Mutating a nanobody against a lipocalin-like protein

The target is a lipocalin-like domain-containing protein from Cytophagales: MKHVVLLLSLLLVLACSKSDDTVSPNNLIGTWRLITYCKPASSSTCMTVDVPSNKGVFITFNYAGEFNEFYENTKPVEYSFLGCFGGNYKTEGNNIRIMAACMSSMNGKLIPLLSLTGNRLVLNPYSTGEYVFIRR

The starting nanobody, numbered sequentially along its chain, is: EVQLVESGGGLVQPGGSLRLSCAASGFTISSFTNSWVRQAPGKGLEWIGRINSFGVTKYNPSLKSLVTISRDNSKNTLYLQMNSLRAEDTATYYCATDFTLRGGDPIFYWGQGTTVTVSS

Every structure and binding effect described here is computed, and none is measured.

Q: In the binder's CDR3 loop, F108 rests against target C84 and C102. What happens with F108→Y?

A: The mutant is less likely to bind, by the model, and the start remains the running best. No reliable pose emerges, so we can only infer that the added hydroxyl suits this nonpolar patch poorly.

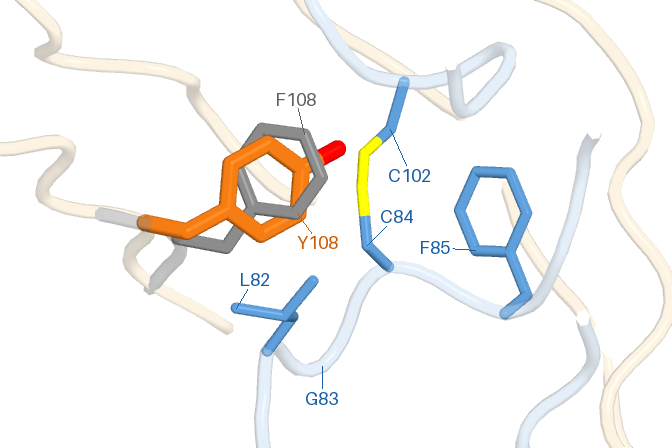
F108→Y near target C84 and C102, with the old side chain gray, the new one orange and target residues blue. In every panel, a dashed line is a polar contact in that particular model; the description keeps to bonds found in a majority of the models.

Q: Binder D98, also in CDR3, hydrogen-bonds to the backbone and side chain of target S104. How does D98→F fare?

A: The model makes binding less likely and cannot place the mutant with confidence. A phenyl ring cannot replace those hydrogen bonds, which probably explains the drop.

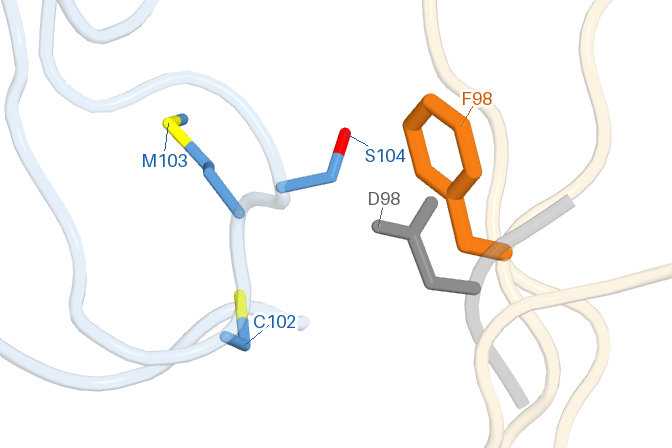
D98→F beside target C102, M103 and S104.

Q: CDR3 residue D105 forms a salt bridge with target K109. What do you expect from D105→G?

A: This mutant is predicted more likely to bind and becomes the running best. G105 only grazes K109, while binder W110 shifts from target G83 to S80. Glycine's small size or backbone freedom may be worth more here than a salt bridge, which often contributes little when exposed to water.

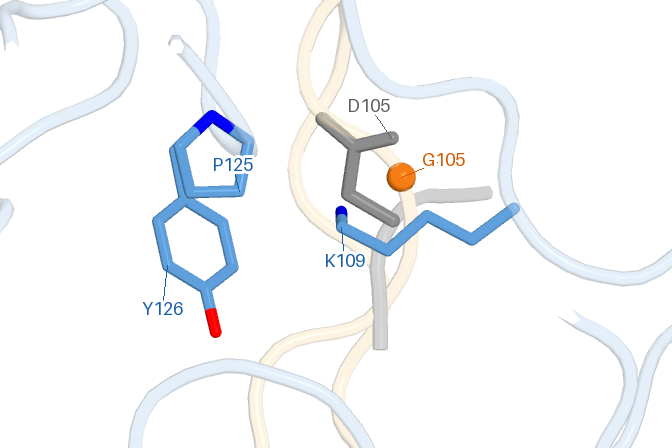
D105→G with target K109, P125 and Y126.

Q: Binder F108 now lies against target L82, G83, C102 and M103. What does F108→L do?

A: It leaves the design less likely to bind, by the model. Leucine reaches target C84, F85 and C102, and binder W110 loses its hydrogen bond to target S80. Though hydrophobic, a branched side chain seems to fill this space less well than a flat ring.

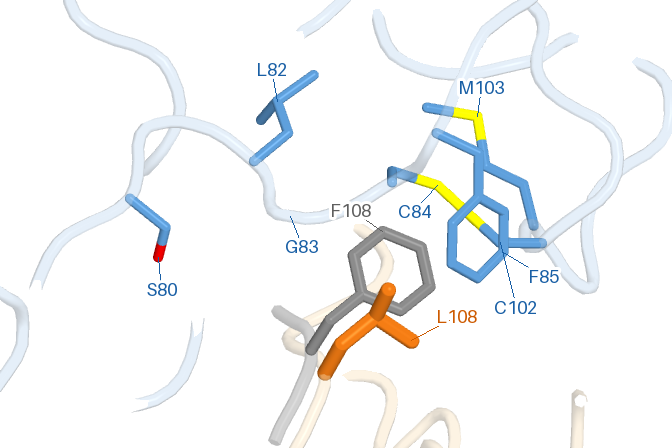
F108→L among target L82, G83, C84, F85, C102 and M103.

Q: Take the same phenylalanine, with the same four contacts. What about F108→W?

A: Binding becomes far less likely in the prediction, and no dependable pose is found. Tryptophan's double ring is plausibly too large for the site, so being aromatic does not appear to be enough.

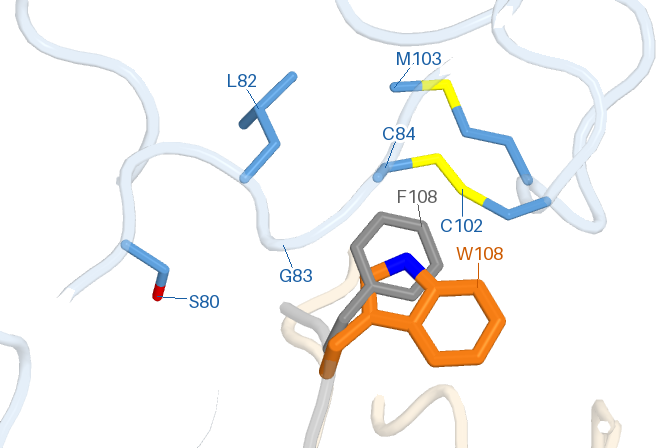
F108→W amid target L82, G83, C102 and M103.

Q: G104 in the binder's CDR3 brushes target K109, P125, Y126 and S127. Where does G104→E lead?

A: To a mutant the model finds less likely to bind. Glutamate leaves those neighbors and only skims target S43, while binder F108 loses target L82 and G83. A charged side chain in place of flexible glycine may push the loop into a less favorable position.

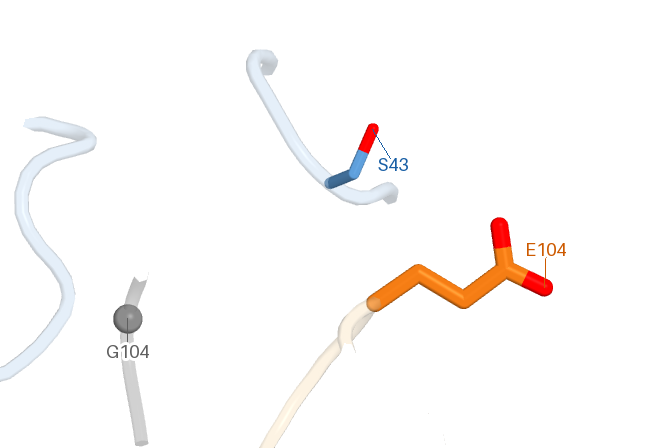
G104→E near target S43, with the old binder laid onto the new pose.

Q: Return to binder F108, still against target L82, G83, C102 and M103. How does F108→M compare?

A: By the model, it is less likely to bind. Methionine keeps only C102, and binder R50 loses its hydrogen bond to target A101. A slim, flexible chain apparently cannot cover the patch as the ring does, and phenylalanine stays.

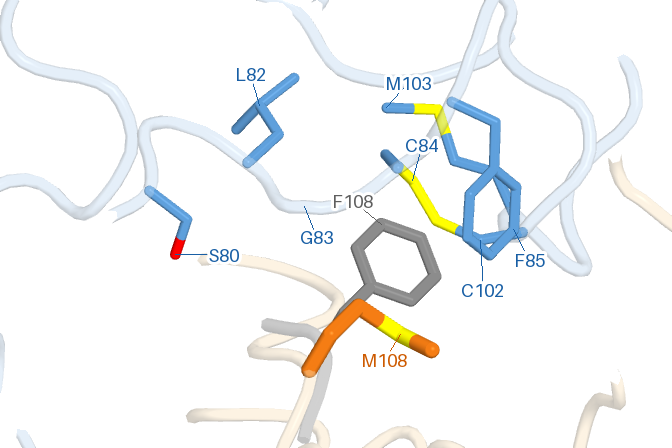
F108→M with target L82, G83, C102 and M103.

Q: Binder D98 still holds target S104 through backbone and side-chain hydrogen bonds. What follows from D98→E?

A: The design is computed more likely to bind, so this mutation joins D105→G in the running best. Glutamate keeps the hydrogen bonds and also packs against target M103 and S104, while binder L101 gains target P40 and Y126. The extra methylene probably adds reach and contact surface while preserving the carboxylate.

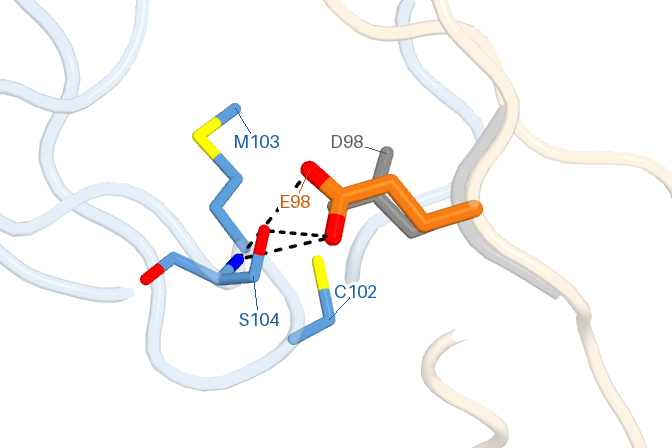
D98→E beside target C102, M103 and S104.

Q: CDR3 residue P106 leans on target K109 and hydrogen-bonds to it through its own backbone. What is the effect of P106→G?

A: The model rates this mutant less likely to bind. The backbone bond survives, but the packing goes, as does a bond from binder G103 to target S127. Proline likely supplies both a surface for the lysine and stiffness for the loop.

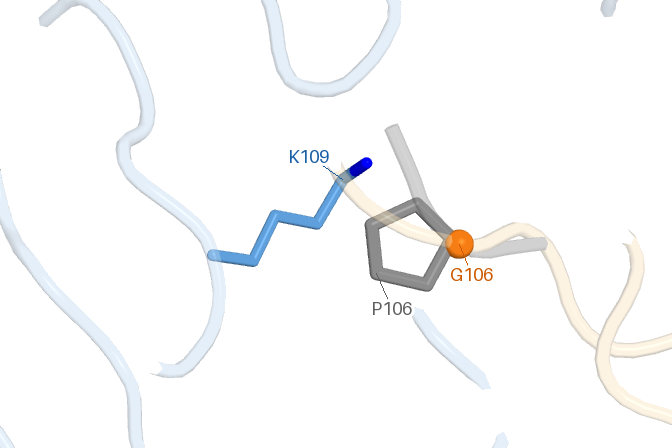
P106→G next to target K109.

Q: In the running best, the backbone of CDR3 residue G103 hydrogen-bonds to target S127. What does G103→T change?

A: Little, by the model: the mutant is about as likely to bind, and glycine is kept. Threonine bonds instead to the backbone of target S43, so one polar contact may simply offset the other.

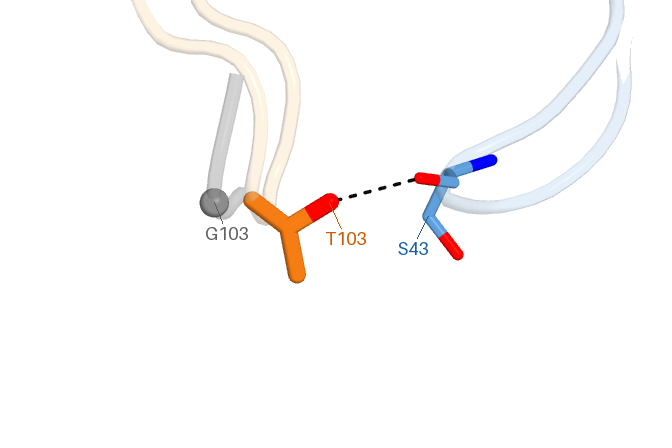
G103→T near target S43.

Q: Binder G105 makes only glancing contact with target K109. How would you rank G105→L?

A: It comes out far less likely to bind in the model. Leucine settles against target Y126, but the backbone bonds from binder G103 to target S127 and from binder G104 to target K109 both disappear. Bulk here seems to distort the loop, costing more than the new contact returns.

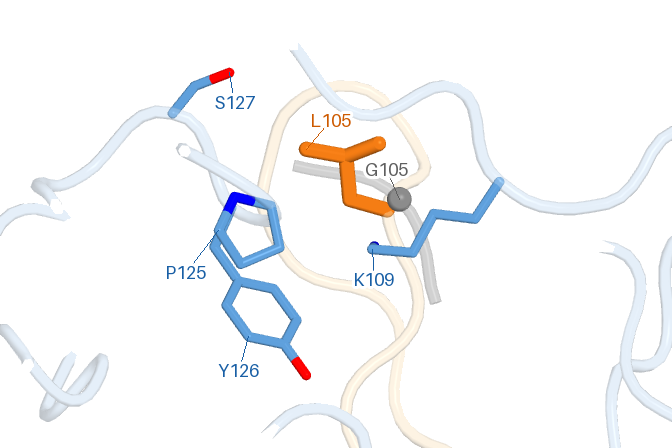
G105→L with target K109, P125, Y126 and S127.

Q: Consider binder P106 again, its ring and backbone both engaging target K109. What happens with P106→E?

A: Predicted binding is less likely. Glutamate retains the backbone bond but neither packs on the lysine nor forms a salt bridge with it, and binder G103 and G104 lose their backbone bonds to the target. As with glycine, losing the ring probably unsettles the loop.

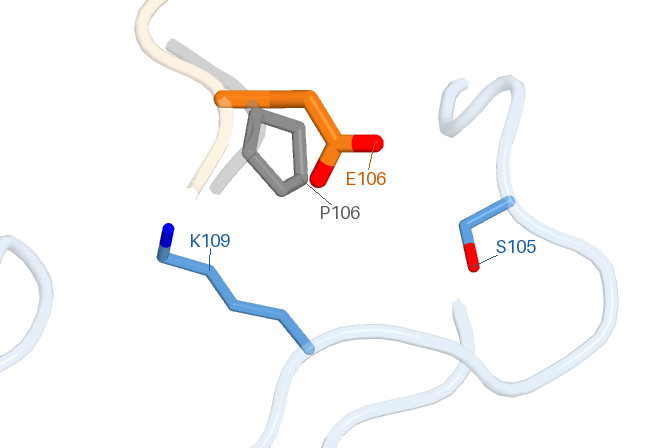
P106→E beside target S105 and K109.

Q: Over in the binder's CDR1, T33 sits against target S104. What comes of T33→F?

A: The mutant is far more likely to bind, by the model, and becomes the running best. F33 touches the same serine. Elsewhere, binder L45 gains packing and a backbone hydrogen bond with target E69, and binder F108 regains target G83, though contacts with target P40, K75 and P76 are lost. The larger ring may seat the binder differently, but the contacts do not explain so large a gain.

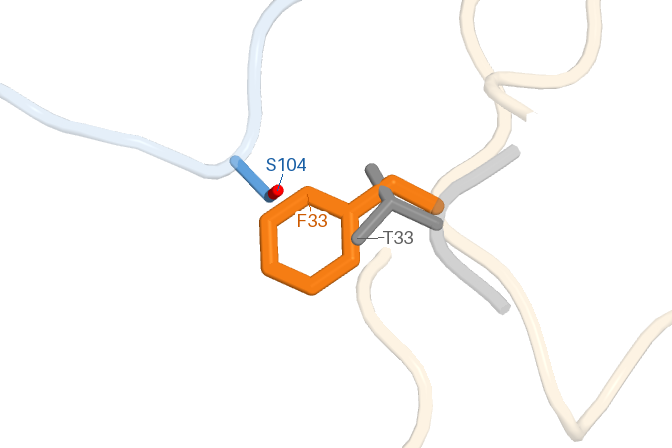
T33→F next to target S104.

Q: I107 in the binder's CDR3 lies against target Y126. How does I107→P turn out?

A: The model judges binding far less likely. Proline makes no lasting target contact, binder L101 also loses Y126, and binder G104 and P106 lose their backbone bonds to target K109. A second consecutive proline probably forces the loop out of shape.

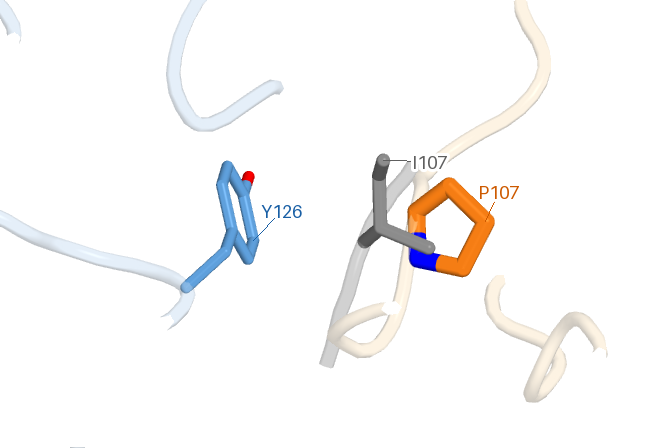
I107→P beside target Y126.

Q: With F33 in place, binder G103 only lightly touches target Y126 and S127. What does G103→T do in this setting?

A: This time the mutant is predicted less likely to bind. Threonine makes the same faint contacts, so they offer no explanation. A mutation that is neutral in one design need not be neutral in another.

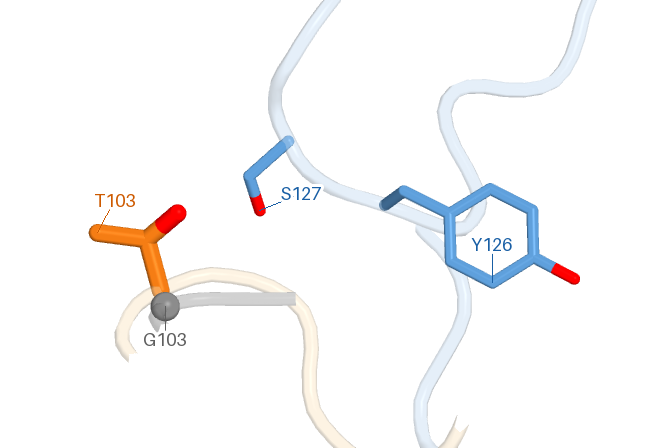
G103→T near target Y126 and S127.

Q: R50 in the binder's CDR2 hydrogen-bonds to the backbone of target A101. What is your guess for R50→T?

A: By the model, binding is about as likely as before, and the running best keeps arginine. Threonine scarcely reaches target A101 and C102, while binder Y94 gains contact with target K75. Either the lost bond matters little or the new packing compensates.

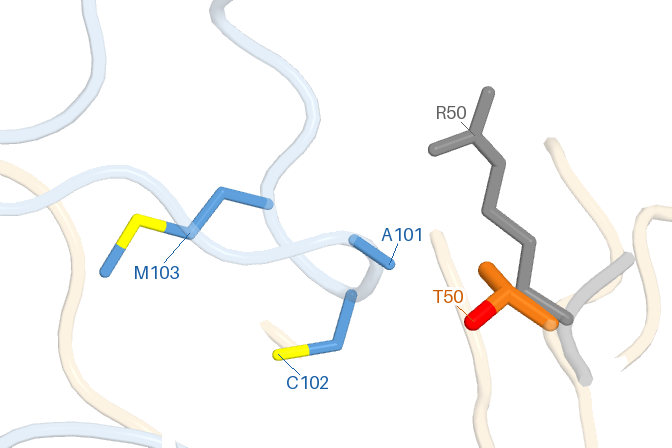
R50→T with target A101, C102 and M103.

The best design overall carries T33→F + D98→E + D105→G. The model finds it far more likely to bind than the start and is confident of its interface.

Its sequence is: EVQLVESGGGLVQPGGSLRLSCAASGFTISSFFNSWVRQAPGKGLEWIGRINSFGVTKYNPSLKSLVTISRDNSKNTLYLQMNSLRAEDTATYYCATEFTLRGGGPIFYWGQGTTVTVSS

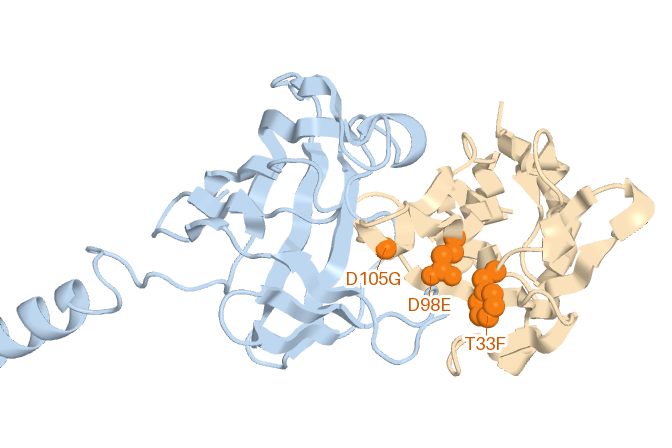
The whole final complex, with the target pale blue, the binder pale orange and the side chains that differ from the start as orange spheres.

So what does this target want from a binder? Around target M103 and S104, the predictions favor phenylalanine at binder position 33 and an acidic hydrogen-bond partner at 98, with glutamate ahead of aspartate. Against target G83, C84, C102 and M103, they favor phenylalanine at binder 108 over tyrosine, tryptophan, leucine or methionine.

Near target K109 and Y126, they favor a CDR3 with glycines at 103 to 105 and proline at 106. This loop offers its backbone to the lysine and sets its hydrophobic L101 and I107 against the tyrosine.

The framework also carries much of the modelled interface, although no mutation tests it. Binder L45 and W47 cover target F85, binder Y94 and W110 meet target P76, and binder Q39, L45 and Q112 add hydrogen bonds. In CDR2, position 50 tolerates threonine as well as arginine.

The predictions weigh most heavily against tryptophan at binder 108, leucine at 105 and proline at 107. They also disfavor acidic residues at binder 104 to 106, despite the nearby target lysine: loop shape appears to count for more there than pairing charges.